Q: The target is a thioredoxin domain-containing protein from Hymenolepididae: MSVMLLRKVISLASRVPASAPQNAISFSVANFAKRTGIVHVQNYKEFKEICIDNEAPVIADFFASWCKPCAELSRRFDFLMEKYEDKVCLAKVDIDKVDEIISEYEILATPTVIAIKNGKEVSRFTGLKESEVIEKFIKEHTN
The starting nanobody, numbered sequentially along its chain, is: DVQLVESGGGLVQPGGSLRLSCAASESISSFIAMAWYRQGPGEQRELVAVIYRGGSTKYADSVKGRFTISRDNAKNMVYLLMSNLRPEDTAVYYCNRGADYPWGQGTQVTVSS
All structures and changes in binding described here are computed predictions, not measurements.

The first trial makes two binder edits, Y52L and G98I. Y52, in CDR2, rests against the target's I102, S103 and E106, while G98, in CDR3, only grazes its L108. Is the pair predicted to be neutral for binding?

A: No, it is strongly detrimental, so the start remains the running best. The variant cannot be placed reliably on the target. Leucine may cover less surface than the aromatic ring, or isoleucine may crowd a spot that suits glycine.

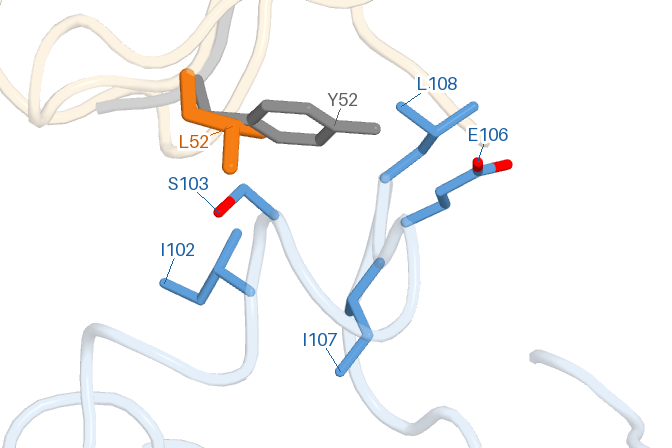
Y52L laid onto the earlier pose near target I102, S103 and E106, with the old side chain gray, the new one orange and target residues blue. Throughout, dashed lines are the polar contacts of just the one model drawn; the description keeps to bonds found in a majority of the models.

Q: The binder's R53, in CDR2, forms salt bridges with the target's D96 and D99. How would you describe the predicted impact of R53K?

A: Very negative, most likely, and no dependable pose emerges. Lysine keeps the charge, so charge alone seems insufficient. Arginine's longer reach and broad guanidinium group probably let it engage both aspartates at once.

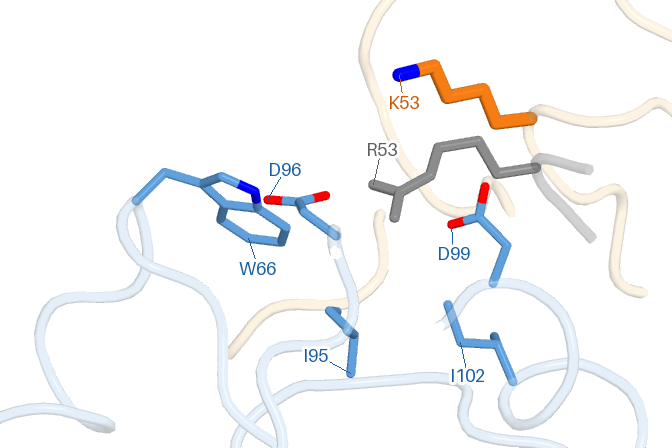
R53K beside target D96 and D99.

Q: Next, R53M replaces that same arginine, and K58E replaces a CDR2 lysine that lies against the target's E106 and pairs with its charge. Which is predicted to bind more tightly, this variant or the running best?

A: The running best, by far. The variant's placement is uncertain, but methionine cannot form salt bridges, and a glutamate would face another negative charge. Either could plausibly hurt on this acidic surface.

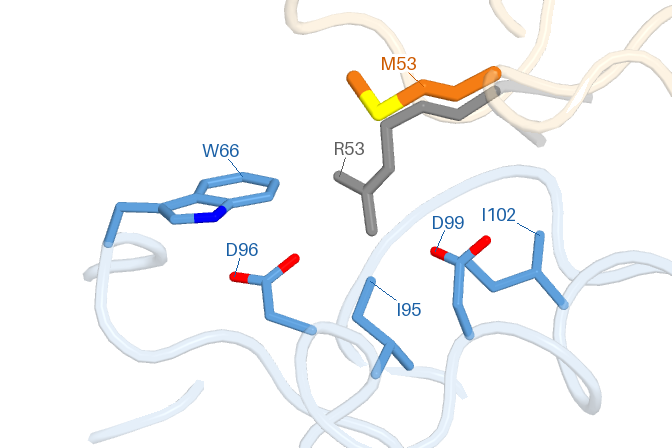
R53M laid onto the earlier pose near target D96 and D99.

Q: The binder's G54, in CDR2, just brushes the target's D99. Is G54A predicted to improve on the running best?

A: No, they are roughly equal, and the glycine stays. Alanine brushes D99 just as lightly, suggesting that a methyl group fits here but finds nothing useful to do.

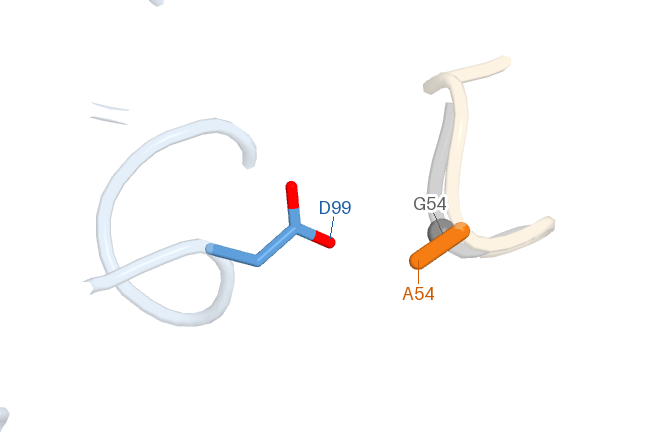
G54A beside target D99.

Q: Now take I32S with K58R. The binder's I32, in CDR1, nestles among the target's W66, I95, I107, L108 and A109, and K58 pairs with its E106. Up, down or flat for predicted binding?

A: Down, with no trustworthy pose. A small polar serine seems a poor match for that hydrophobic patch, while arginine at least preserves the charge at 58. Still, the two edits are not separated.

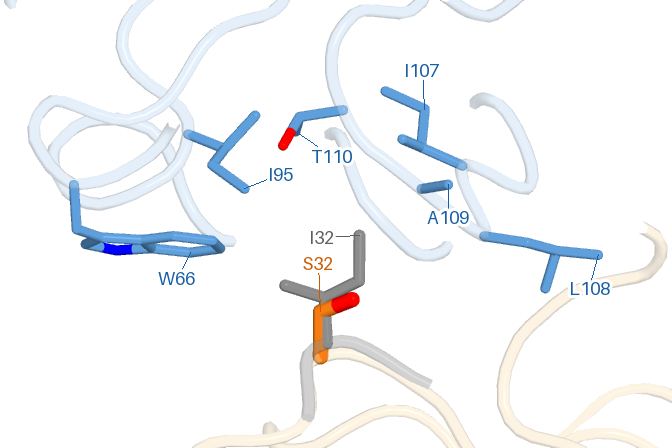
I32S laid onto the earlier pose near target W66, I95 and L108.

Q: The binder's A33, in CDR1, sits against the target's L108. Is A33G a neutral change in predicted binding?

A: Yes, neutral, and it is not kept. Glycine hardly reaches L108, and the binder's I32 loses contact with the target's I107. Those contacts apparently add little, or something unseen offsets their loss.

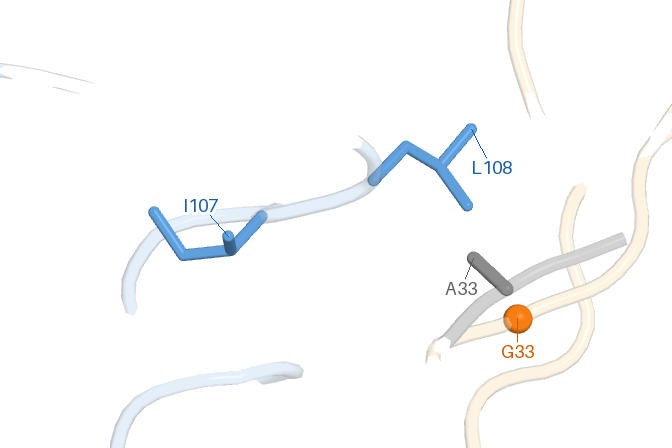
A33G beside target I107 and L108.

Q: Y52F and G54I come together. The binder's tyrosine lies along the target's I102, S103 and E106, and its glycine skims D99. What is the expected impact on binding?

A: Negative, most likely, and the complex is not modelled with confidence. Phenylalanine keeps the ring but lacks a hydrogen-bonding group, while isoleucine puts branched, nonpolar bulk near an acid. Either could be responsible.

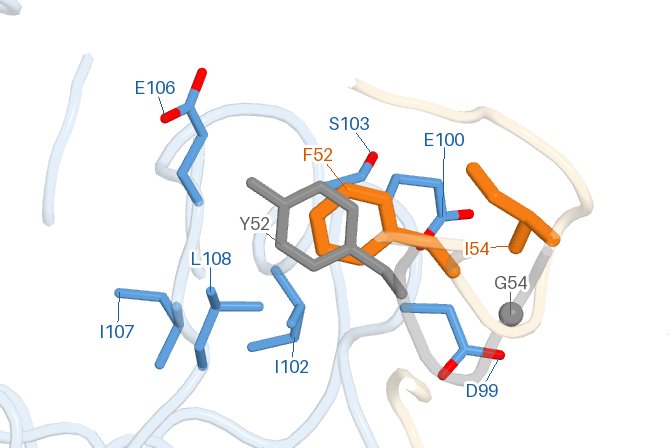
Y52F and G54I near target D99, I102, S103 and E106.

Q: The binder's S56, in CDR2, makes only glancing contact with the target's S103. Which should bind more tightly in the predictions, S56Y or the running best?

A: The running best. The variant has no convincing pose, so contacts cannot explain the drop. A large ring may simply fit poorly beside S103.

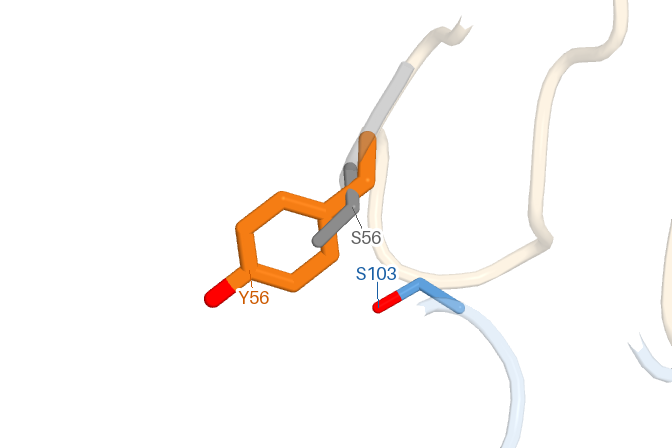
S56Y beside target S103.

Q: Next is A33L with D100R. The binder's A33 touches the target's L108, whereas D100, in CDR3, has no consistent partner. Is the variant a predicted improvement?

A: No, a large step backward, with no settled pose. Leucine may be too big for the space next to L108, or reversing the charge at 100 may disturb CDR3.

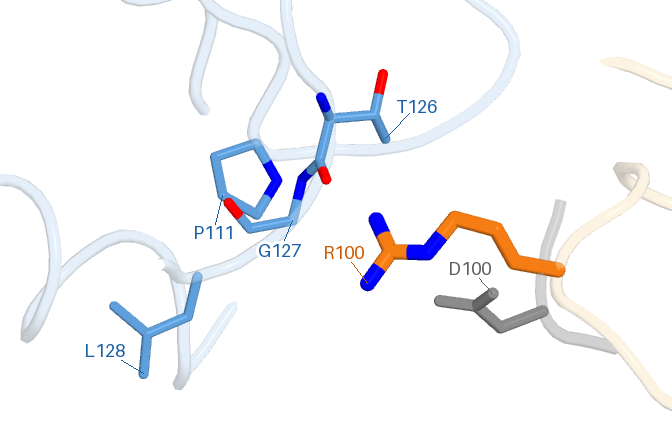
D100R laid onto the earlier pose near target T126 and G127.

Q: I32P changes the binder residue that meets the target's W66, I95, I107, L108 and A109. Does predicted binding go up, down or stay flat?

A: Up, and this becomes the running best. Proline retains W66, I95 and A109, and trades I107 and L108 for I102. Its nonpolar ring suits the patch, and its restricted backbone may hold CDR1 in a favorable shape, though the contacts alone do not explain the gain.

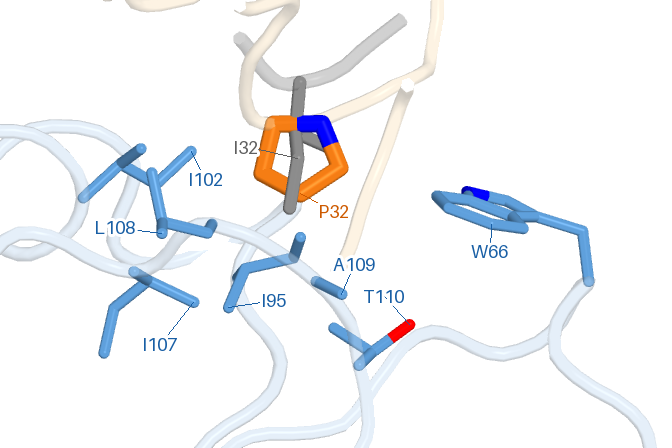
I32P among target W66, I95, I102 and A109.

Q: In this running best, the binder's D100 lightly touches the target's T126 and G127. Is D100S predicted to be neutral?

A: No, it is detrimental. Serine keeps only a faint contact with T126. So small a change hardly accounts for the result, but the carboxylate may help through longer-range attraction or by shaping CDR3.

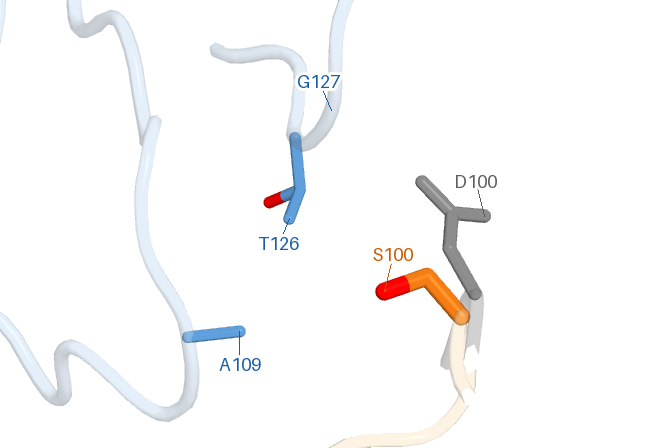
D100S beside target T126 and G127.

Q: The next trial combines A33G and Y52W. The binder's A33 leans on the target's L108, and Y52 on its I102, S103 and E106. How would you describe the predicted impact?

A: Positive, most likely, and both edits carry forward. W52 keeps the tyrosine's partners and adds a hydrogen bond to the backbone of the target's I107, while G33 scarcely meets L108. Elsewhere, the binder's P32 shifts from A109 to L108, Y101 settles against A109, and D100 hydrogen-bonds to T126.

Tryptophan's broad ring and NH donor offer a plausible explanation, since A33G alone was neutral on an earlier design. Yet glycine may make room for it, so the credit stays with the pair.

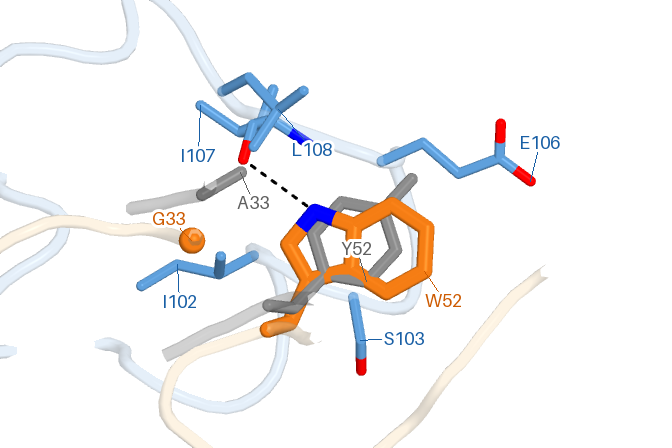
Y52W and A33G near target I102, E106, I107 and L108.

Q: Consider G54E with K58S. The binder's G54 is in marginal contact with the target's D99, and K58 forms the salt bridge to E106. Which is predicted to bind more tightly, the variant or the running best?

A: The running best, by a wide margin. E54 gains a hydrogen bond to the target's S103, but S58 barely reaches E106. The binder's W52 also loses its backbone hydrogen bond, instead resting against I107 and L108. Those lost bonds, perhaps along with extra negative charge near D99, probably outweigh the gain.

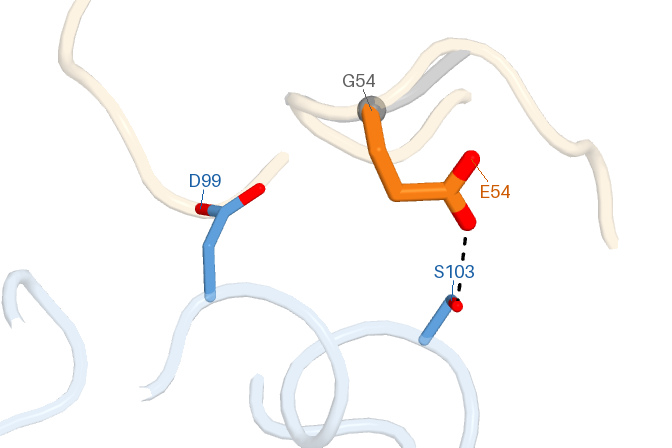
G54E beside target D99 and S103.

Q: The binder's G33 has only slight contact with the target's L108. Is G33R an improvement in the predictions?

A: No, a major step backward, and no reliable pose is found. Position 33 probably has little room, and a long charged side chain is ill suited to a neighboring leucine. That would fit the earlier loss with A33L in a pair.

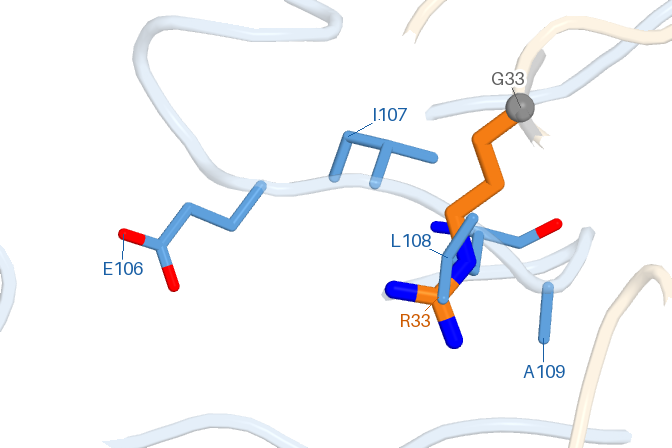
G33R laid onto the earlier pose near target I107 and L108.

Q: Now come S30A and G54N. The binder's S30, in CDR1, grazes the target's W66, and G54 grazes its D99. Up, down or flat for predicted binding?

A: Up, and both join the running best. A30 still only grazes W66, but N54 hydrogen-bonds to the target's S103, and the binder's R53 now also lies against I102. Asparagine reaches the same partner as glutamate without bringing charge toward D99, and it tolerates many backbone shapes that glycine adopts. That may explain the gain, although S30A could contribute.

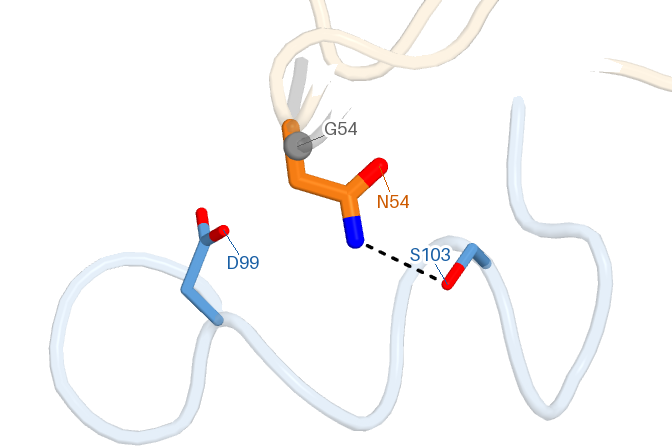
G54N beside target D99 and S103.

Q: A30I and S56D change two binder residues with tenuous contacts, to the target's W66 and S103 respectively. Is the pair neutral for predicted binding?

A: No, it is beneficial, and both are kept. I30 now fits against W66, while D56 sits against S103 and hydrogen-bonds to it. Each plausibly matches its partner, a hydrocarbon for an aromatic ring and a short acceptor for a hydroxyl, but their shares are unknown.

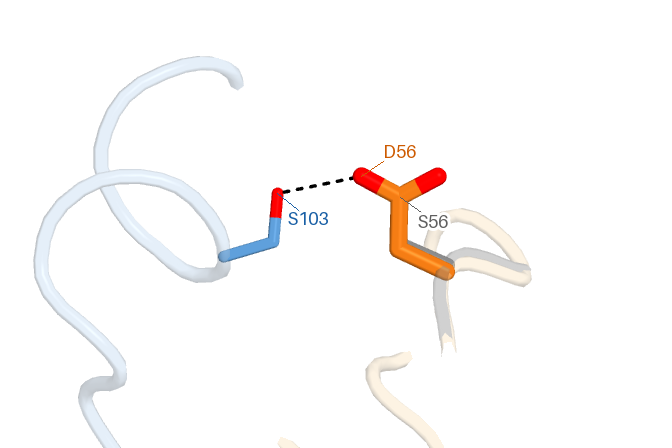
S56D beside target S103.

Q: Which design is best overall?

A: That last variant, with S30I, I32P, A33G, Y52W, G54N and S56D relative to the start. It is predicted to bind far better than the starting nanobody, with a confidently modelled interface.

Its sequence is: DVQLVESGGGLVQPGGSLRLSCAASESISIFPGMAWYRQGPGEQRELVAVIWRNGDTKYADSVKGRFTISRDNAKNMVYLLMSNLRPEDTAVYYCNRGADYPWGQGTQVTVSS

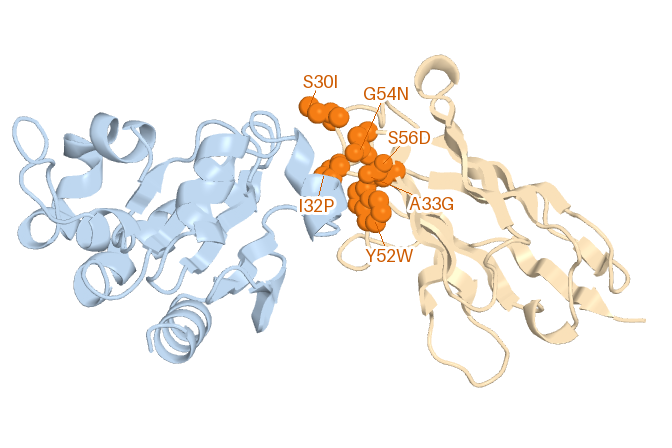
The final complex, with the target pale blue, the binder pale orange and side chains that differ from the start as orange spheres.

Q: What does this target want from a binder?

A: The predictions favor nonpolar cover for the target's W66, I95, I107 and L108, supplied by the binder's I30, P32 and V50, with a small residue at 33. At binder position 52 they favor tryptophan, spanning the target's I102, S103 and E106 and bonding to the I107 backbone.

The target's acids are best met by positive charges: the binder's R53 for D96 and D99, and K58 for E106. Compact polar side chains, the binder's N54 and D56, suit the target's S103. In CDR3, D100 hydrogen-bonds to the target's T126 and Y101 to its T110 backbone, with both resting on A109.

The single edits argue against lysine at binder position 53, arginine at 33, tyrosine at 56 and serine at 100. Less certainly, because these come only in pairs, the predictions disfavor serine at 32, leucine at 33 or 52, isoleucine or glutamate at 54, and losing the positive charge at 58.